The target is the [NiFe]-hydrogenase assembly chaperone HybE from Thiotrichaceae, possibly a single domain of it.

Target sequence: MPNEPRVALLVDYFQRIAETQMRDVPILNPQLHVQAIDFQPLADQTWLGVLLTPWFMNLIWLTQVQEAFQLGESRDLQLDSGTYSLQLNYADGIGSFYSASLFSPVLQFTDQATAVLVGEQVLQQLLTPSHNSAAQTSAAKSAKLSRRDFLRGQFS

Starting minibinder sequence: DAEEFYRRFEELLREYKKLFRRFKRSYQRFIRSARRGNPDGAREFFRAMLEHQDLNDEFQRLFQEYIQYYARRRRRR

Here is the predicted structure of the unmutated complex.
Amino acid sequence: MPNEPRVALLVDYFQRIAETQMRDVPILNPQLHVQAIDFQPLADQTWLGVLLTPWFMNLIWLTQVQEAFQLGESRDLQLDSGTYSLQLNYADGIGSFYSASLFSPVLQFTDQATAVLVGEQVLQQLLTPSHNSAAQTSAAKSAKLSRRDFLRGQFS
Amino acid sequence: DAEEFYRRFEELLREYKKLFRRFKRSYQRFIRSARRGNPDGAREFFRAMLEHQDLNDEFQRLFQEYIQYYARRRRRR
């Protein structure tokens, strides 16, 4: 029953951008639409999920506390598969959140179902211990997923 | 200005196509495994994805710049 209301707000926010500012961009994937994928609570009661749009697929981390936006700020997220650095972001009407780019652009996905499946599988890999990689853990432990995925862009 | 954004998108798209050719096999393996409910290829694809993070970041910055440019232009109409 508990929901994270920011998930629906993010979907609405990016759907509006898809219909306005990004409508005419030629590298959009017309087979895709904005969709939240597998947003779920973590043990610390923050939320993690994947956001898909016609031009990106991003990991989204929603913390419990709204933070003042500061350009370039990042925060480490510790998951069973390793530690990942996510960039602080801001969206009007939603507040602050963290994100990392998984794919940008998303032209390789032939349809919505394939893109959703990829997002689901990436999230599962992030949430699953890297047991078989005991000898192969060096690269994954310090991986950075993204830096500055979204800038707060309000101009008057 | 719009022509400049178009040129920059095309430049990044060319780089994306080069990189995708290099990891295409791991992507195809990942998709096949995922459709069967078996994530065997997911680690290889995930590692390849991390290796291309810089290009993803460049696209994200360009998208954000374009969105801001479009918003400013609309306000002047």
């Amino acid at each position: 029953m508990p929901n994270e209301p920011r998930v629906a707000l993010l979907v609405d926010y990016f759907q509006r951008i898809a219909e306005t500012q990004m409508r005419d961009v030629p590298i959009l994937n017309p087979q895709l639409h904005v969709q939240a994928i597998d947003f779920q609570p973590l043990a610390d009661q923050t939320w993690l999920g994947v956001l898909l749009t016609p031009w990106f697929m991003n990991l989204i981390w929603l913390t419990q506390v709204q933070e003042a936006f500061q350009l370039g700020e990042s925060r480490d997220l510790q998951l069973d598969s390793g530690t990942y650095s996510l960039q602080l972001n801001y969206a009007d009407g939603i507040g602050s959140f963290y994100s990392a780019s998984l794919f940008s652009p998303v032209l390789q996905f032939t349809d919505q179902a394939t893109a959703v499946l990829v997002g689901e599988q990436v999230l599962q890999q992030l949430l699953t211990p890297s047991h078989n990689s005991a000898a192969q853990t060096s690269a994954a432990k310090s991986a950075k997923l993204s830096r500055r995925d979204f800038l707060r862009g309000q101009f008057s | 200005d719009a022509e400049e954004f178009y040129r920059r998108f095309e430049e990044l798209l060319r780089e994306y196509k080069k990189l995708f050719r290099r990891f295409k096999r791991s992507y195809q393996r990942f998709i096949r495994s995922a459709r069967r409910g078996n994530p065997d290829g997911a680690r290889e694809f995930f590692r390849a994805m991390l290796e291309h993070q810089d290009l993803n970041d460049e696209f994200q910055r360009l998208f954000q710049e374009y969105i801001q440019y479009y918003a400013r232009r609309r306000r002047r109409r």

All structures here, and all gains, losses and neutral outcomes in binding, are computational predictions, not measurements.

## Mutant 1: position 20

Changing binder Phe20 to Glu gave a predicted loss, so the starting design was kept. The ring, in the first helix, had rested against target Gln108, whereas the glutamate found no lasting partner. The binder also shifted, and its Met49 left target Leu102. A flexible, charged side chain probably could not replace the ring's broad packing surface.

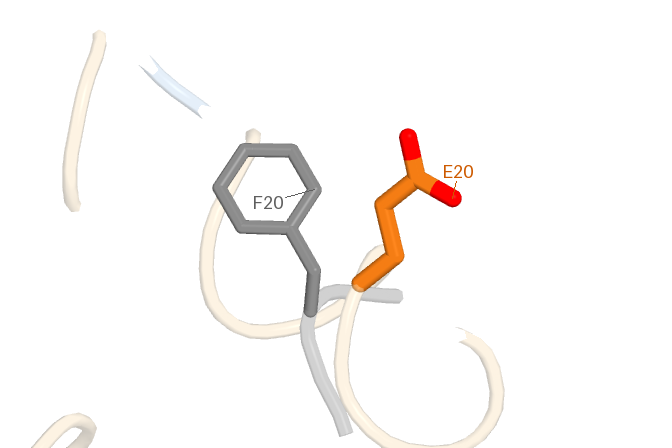
Binder Phe20 to Glu, with the old binder overlaid on the new pose, the old side chain gray and the new one orange; target residues, blue in close-ups, are too distant to be drawn here. Here and below, any dashes link polar atoms that lie close in one sampled model; the description keeps to bonds found in a majority of the models.

## Mutant 2: positions 39 and 60

Binder Pro39 to Ser with Gln60 to His was computed to be neutral and was not adopted. Loop position 39 only grazed the target either way. In the second helix, Gln60 had hydrogen-bonded to target Asn58 and lain against Ser101 and Ser104, while histidine merely brushed Asn58 and Ser104. A new hydrogen bond from binder Asn56 to the target's Ser104 backbone may have compensated.

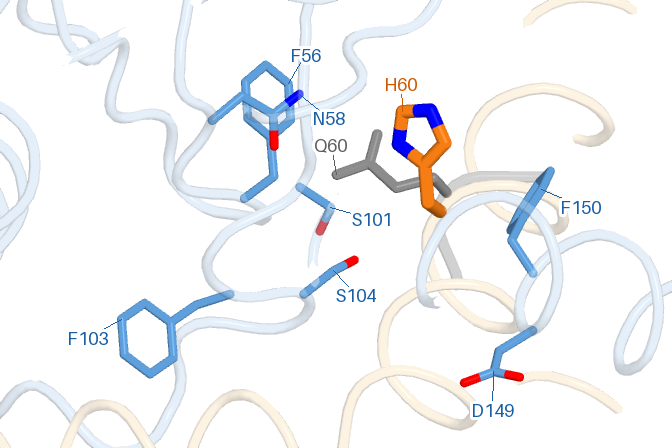
Binder Gln60 to His, with target Phe56, Asn58, Ser101 and Ser104.

## Mutant 3: position 75

Binder Arg75 to Lys made no appreciable predicted difference and was set aside. The edit preserved a positive charge near the end of the second helix, where neither side chain held a persistent contact with the target.

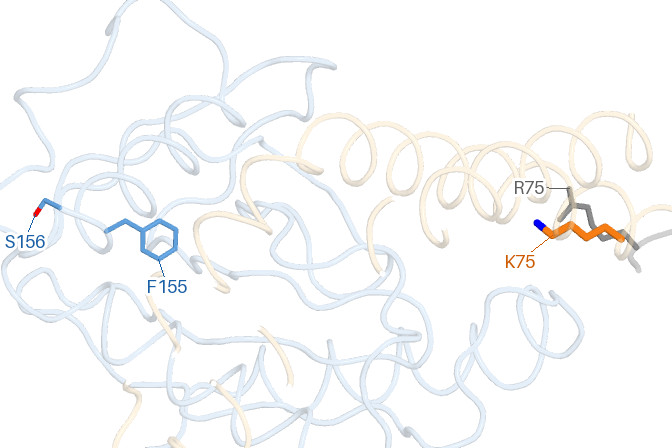
Binder Arg75 to Lys, with target Phe155 and Ser156.

## Mutant 4: position 70

Binder Tyr70 to Arg brought a predicted gain, and this mutant became the best design so far. Tyrosine had leaned on target loop residues Thr20 and Gln21. Arginine stayed against Gln21 and hydrogen-bonded to its backbone, while binder Phe46 picked up target Gln121 and Gln125. This polar loop may accommodate a nonaromatic side chain more comfortably than a bulky ring.

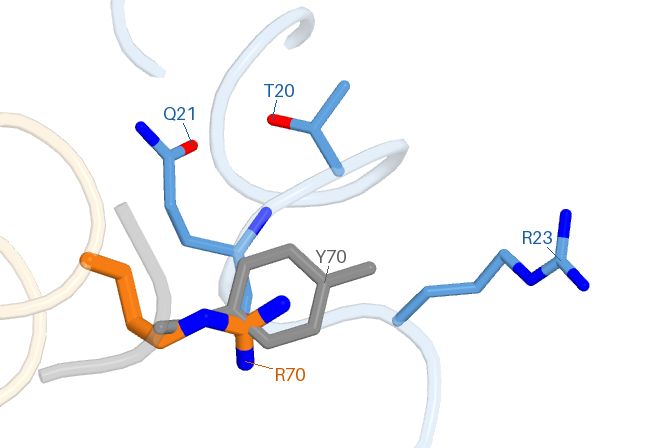
Binder Tyr70 to Arg, with target Thr20, Gln21 and Arg23.

## Mutant 5: positions 53 and 60

Combining binder Gln53 to Lys with Gln60 to Met was computed to be unfavorable, and both were discarded. Position 53 lost a faint contact with target Thr137. Methionine at 60 kept target Ser104 but traded Ser101 for Phe56. As the binder moved, its Phe63 lost target Ile27 and its Ile67 lost target Met22. That loosened hydrophobic packing may explain the loss, though neither edit was tested alone.

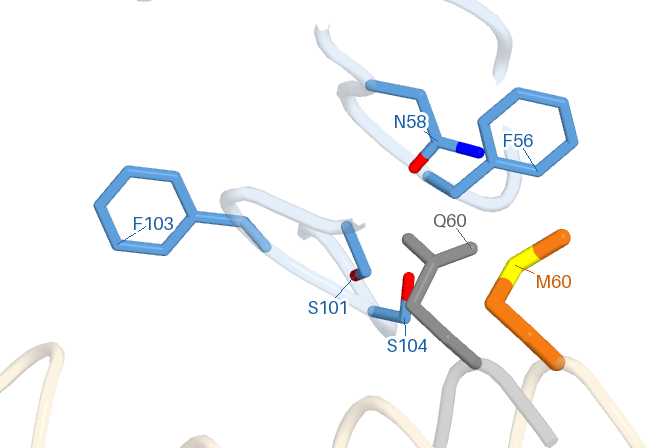
Binder Gln60 to Met, with target Phe56, Asn58, Ser101 and Ser104.

## Mutant 6: position 16

Predicted binding was essentially unchanged by binder Tyr16 to Val, which was not retained. Tyrosine had covered target Pro105 and Leu107 and hydrogen-bonded to the side chain and backbone of Gln108. Valine reached only Pro105, although binder Leu13 moved from target Ile27 to Leu107. The tyrosine's hydrogen bonds thus appeared dispensable.

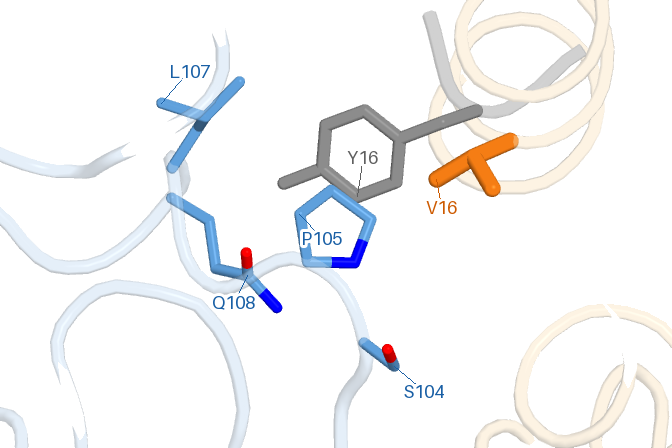
Binder Tyr16 to Val, with target Pro105, Leu107 and Gln108.

## Mutant 7: positions 45 and 60

A predicted loss followed binder Phe45 to Ser with Gln60 to Leu, so the pair was dropped. Serine gave up the aromatic contact with target Phe103. Leucine lay against target Ser101 and Ser104, as glutamine had, and added Phe56. As in mutant 5, a nonpolar side chain at 60 faced serine hydroxyls it could not hydrogen-bond to, a plausible cost that could not be separated from the other edit.

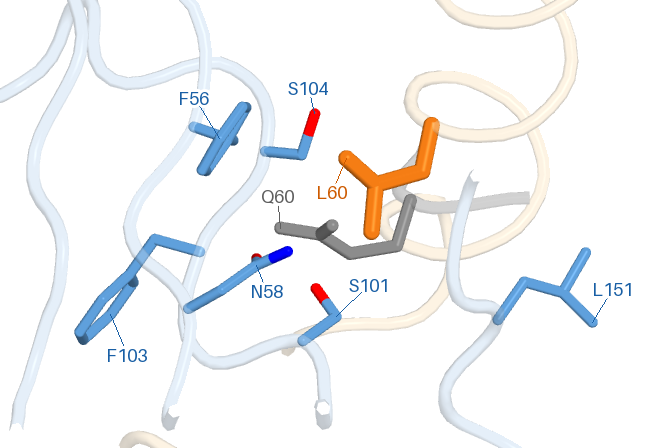
Binder Gln60 to Leu, with target Phe56, Asn58, Ser101 and Ser104.

## Mutant 8: positions 20 and 35

Binder Phe20 to Leu plus Arg35 to Leu was computed to be unfavorable and went no further. Leu20 still met target Gln108. At position 35, a hydrogen bond to target Thr114 gave way to nonpolar contact with Leu117 on the same target helix. Either the missing bond or the missing ring could have been responsible.

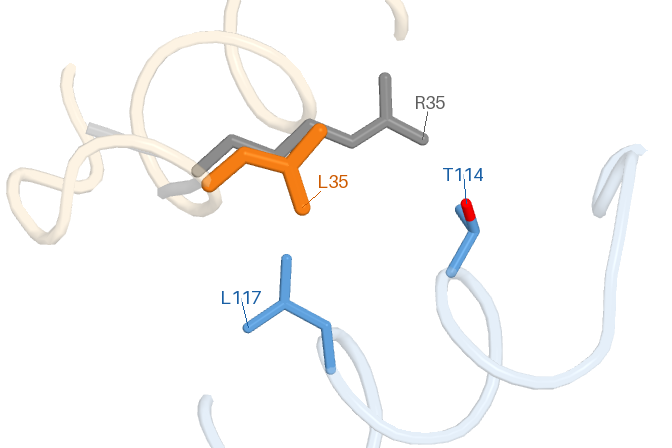
Binder Arg35 to Leu, with target Thr114 and Leu117.

## Mutant 9: positions 27 and 43

Binder Tyr27 to Arg with Arg43 to Ile produced a large predicted loss and was rejected. Tyr27 had nestled against target Gln108 and Phe109 and hydrogen-bonded to the Gln108 backbone; arginine retained only the packing with Gln108. Ile43 reached target Gln125, where Arg43 had just skimmed Asn132. Binder Ile31 and Ala34 also came away from target Thr114 and Leu117, suggesting that the ring at 27 had helped seat the first helix, though the edit at 43 may have contributed.

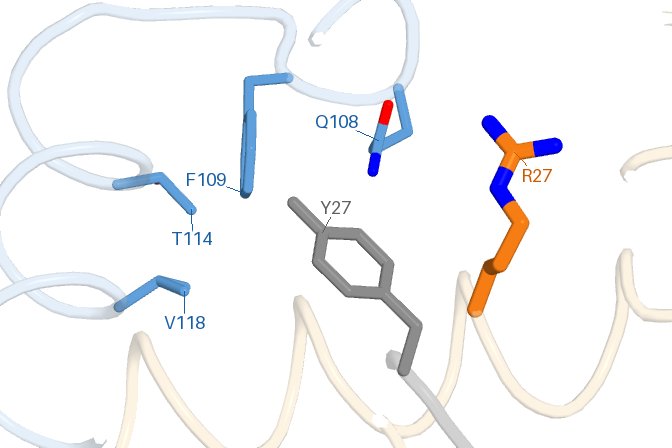
Binder Tyr27 to Arg, with target Gln108, Phe109, Thr114 and Val118.

## Mutant 10: position 49

The computed effect of binder Met49 to Phe was negligible, and methionine stayed. It had spanned target strand residues Leu102 and Phe103, whereas the stiffer ring met only Phe103. Adding an aromatic partner for that residue offered no apparent net benefit.

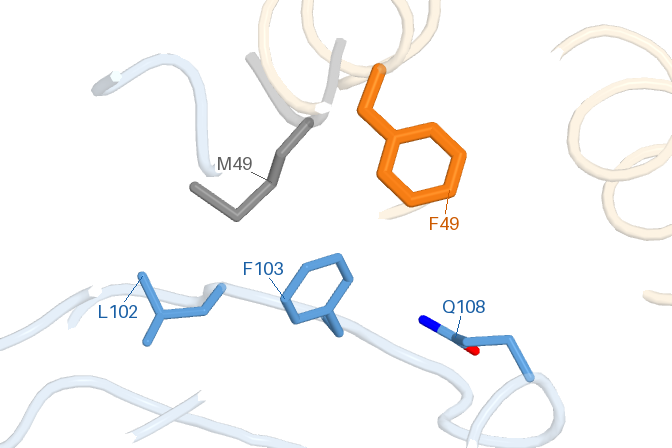
Binder Met49 to Phe, with target Leu102, Phe103 and Gln108.

## Mutant 11: positions 46 and 70

Binder Phe46 to Leu with Arg70 to Val came out level in the predictions and was not carried forward. Phe46 had pressed against target Gln121, Val122 and Gln125, while leucine made only light contact with that helix. Val70 still touched target Gln21 but could not hydrogen-bond to its backbone. This suggested that the gain in mutant 4 had not depended on that bond alone.

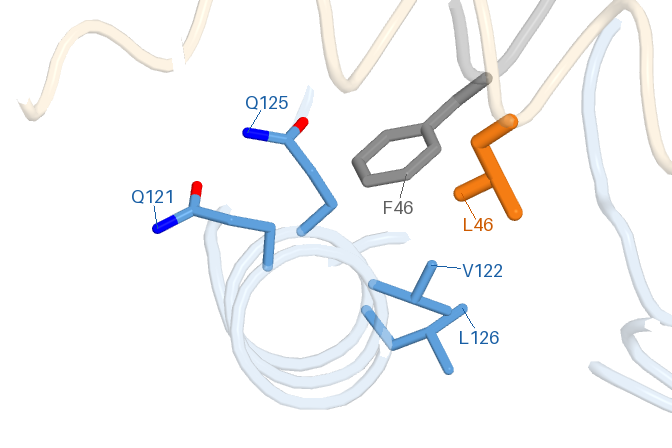
Binder Phe46 to Leu, with target Gln121, Val122, Gln125 and Leu126.

## Mutant 12: positions 16 and 46

Together, binder Tyr16 to Trp and Phe46 to Met were computed to be favorable, and both joined Arg70 in the best design so far. Tryptophan lost the hydrogen bonds to target Gln108 but spread over Pro105, Leu107 and Gln108. Methionine kept target Val122 and exchanged Gln121 and Gln125 for Leu126. A broader ring and a flexible hydrophobic chain may each have fitted these largely nonpolar patches better, but their contributions were not isolated.

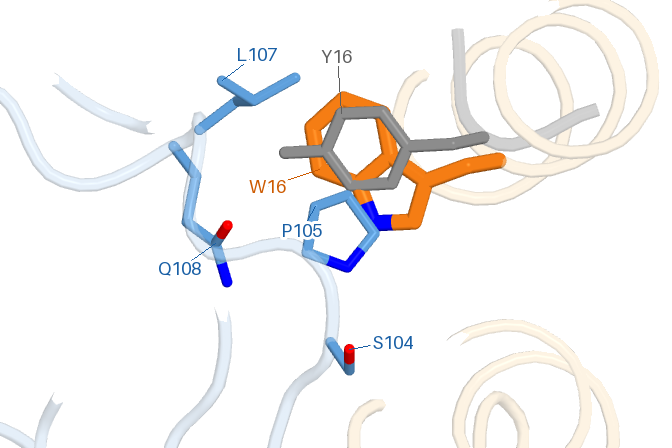
Binder Tyr16 to Trp, with target Pro105, Leu107 and Gln108.

## Mutant 13: positions 50 and 57

Neither a gain nor a loss was predicted for binder Leu50 to Glu with Asp57 to Glu, and the pair was left out. Glu50 preserved contact with target Phe150 and added a hydrogen bond to Ser146. Glu57 formed a salt bridge with target Arg152, where aspartate had only brushed Ser101. These bonds to the target's C-terminal tail may have merely repaid the cost of shedding water and restraining the chain.

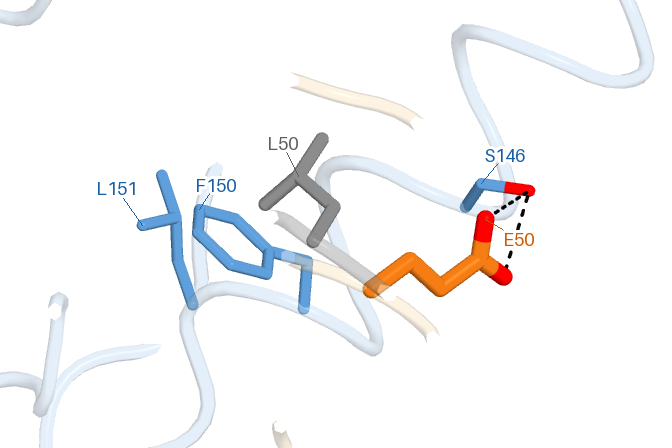
Binder Leu50 to Glu, with target Ser146, Phe150 and Leu151.

## Mutant 14: positions 27 and 47

Binder Tyr27 to Phe with Arg47 to Glu left predicted binding about where it was, and neither was kept. Phenylalanine lost the hydrogen bond to the target's Gln108 backbone but remained against Gln108 and Phe109. Position 47 went from no stable contact to grazing target Ala135 and Ala139. Taken with mutant 9, this pointed to the ring at 27 mattering more than its hydroxyl.

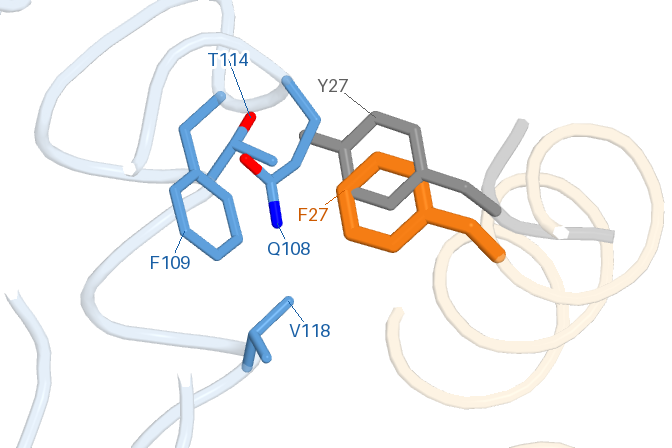
Binder Tyr27 to Phe, with target Gln108, Phe109, Thr114 and Val118.

## Mutant 15: positions 16 and 67

Binder Trp16 to Tyr with Ile67 to His was computed to be strongly unfavorable, and the best design so far stood. Tyrosine regained a hydrogen bond to target Gln108 but packed only against Pro105. Isoleucine had fitted among target Ile17, Gln21 and Met22, whereas the more polar histidine reached only Ile17. Position 16 had tolerated even valine, making His67 the likelier cause, although the reversion may also have cost something.

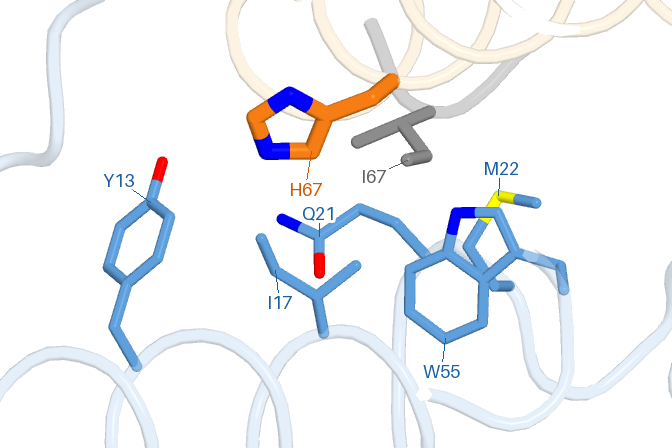
Binder Ile67 to His, with target Ile17, Gln21, Met22 and Trp55.

## Mutant 16: position 49

Binder Met49 to Arg was neutral by computation and was passed over. Arginine kept methionine's contacts with target Leu102 and Phe103, lost Val122, and hydrogen-bonded to the Leu102 backbone. Its long aliphatic stem probably stood in for much of the methionine.

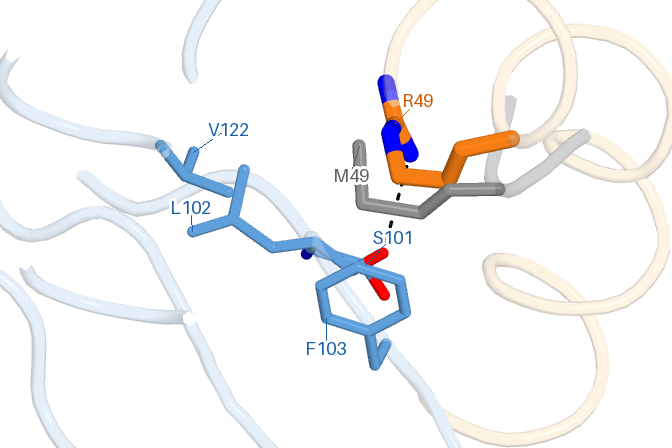
Binder Met49 to Arg, with target Leu102, Phe103 and Val122.

## Mutant 17: positions 45 and 70

Little predicted change came from binder Phe45 to Ala with Arg70 to Thr, which were not taken up. Alanine lost target Phe103. Threonine stayed against target Gln21, with a hydrogen bond to its side chain in place of arginine's to its backbone. The ring at 45 therefore seemed expendable, shifting suspicion in mutant 7 toward Leu60.

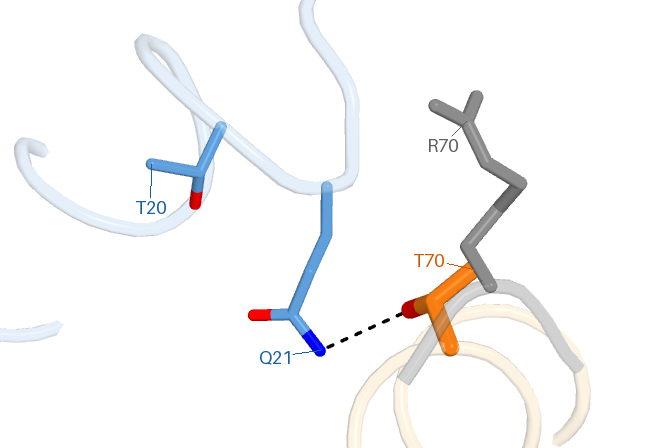
Binder Arg70 to Thr, with target Thr20 and Gln21.

## Mutant 18: positions 13 and 63

Binder Leu13 to Glu with Phe63 to Tyr yielded a predicted gain, and both entered the best design so far. Glutamate settled against target Ile27 and Leu107, which leucine had only skimmed. Tyrosine preserved the ring's contacts with target Met22, Ile27 and Trp55, added Ser104, and hydrogen-bonded to the Trp55 backbone. Binder Gln60 also gained a hydrogen bond to target Ser104. Adding a polar anchor without sacrificing ring packing was a plausible benefit, but the credit belonged to the pair.

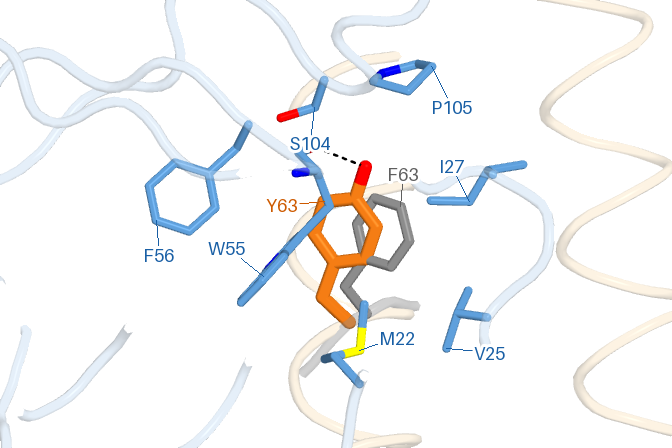
Binder Phe63 to Tyr, with target Met22, Ile27, Trp55 and Ser104.

## What the predictions favored

Mutant 18 was the best design overall, with a confidently modelled interface and a large predicted gain over the start. It carried Leu13 to Glu, Tyr16 to Trp, Phe46 to Met, Phe63 to Tyr and Tyr70 to Arg.

Final sequence: DAEEFYRRFEELEREWKKLFRRFKRSYQRFIRSARRGNPDGAREFMRAMLEHQDLNDEFQRLYQEYIQYRARRRRRR

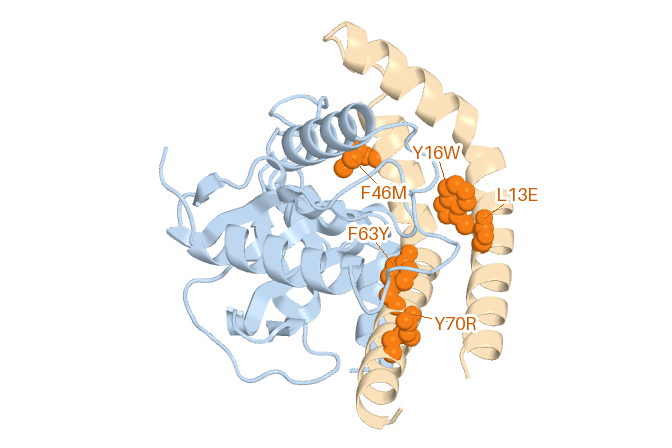
The final complex, with the target pale blue, the binder pale orange and the side chains that differ from the start as orange spheres.

On the binder's first helix, the predictions favored aromatic side chains along the target's Pro105 to Phe109 loop: Trp16, Phe20, and Tyr or Phe at 27. Nearby, the best design placed Glu13 against target Ile27 and Leu107 and kept Arg35 bonded to target Thr114.

On the second helix, they favored hydrophobic packing from Met46 against target Val122 and Leu126, from Tyr63 against target Met22, Ile27 and Trp55, and from Ile67 against target Ile17 and Met22. Polar side chains suited the target's Ser101 to Ser104 stretch, where binder Asn56 and Gln60 made hydrogen bonds. Binder position 70, facing target Gln21, did better with Arg than Tyr and tolerated Val or Thr in paired edits. Binder positions 45, 49 and 75 were permissive, and extra polar bonds to the target's tail earned no predicted gain.

The binder edits to avoid were Glu at 20 and, less certainly because they came in pairs, Arg at 27, His at 67, Met or Leu at 60, and Leu at both 20 and 35.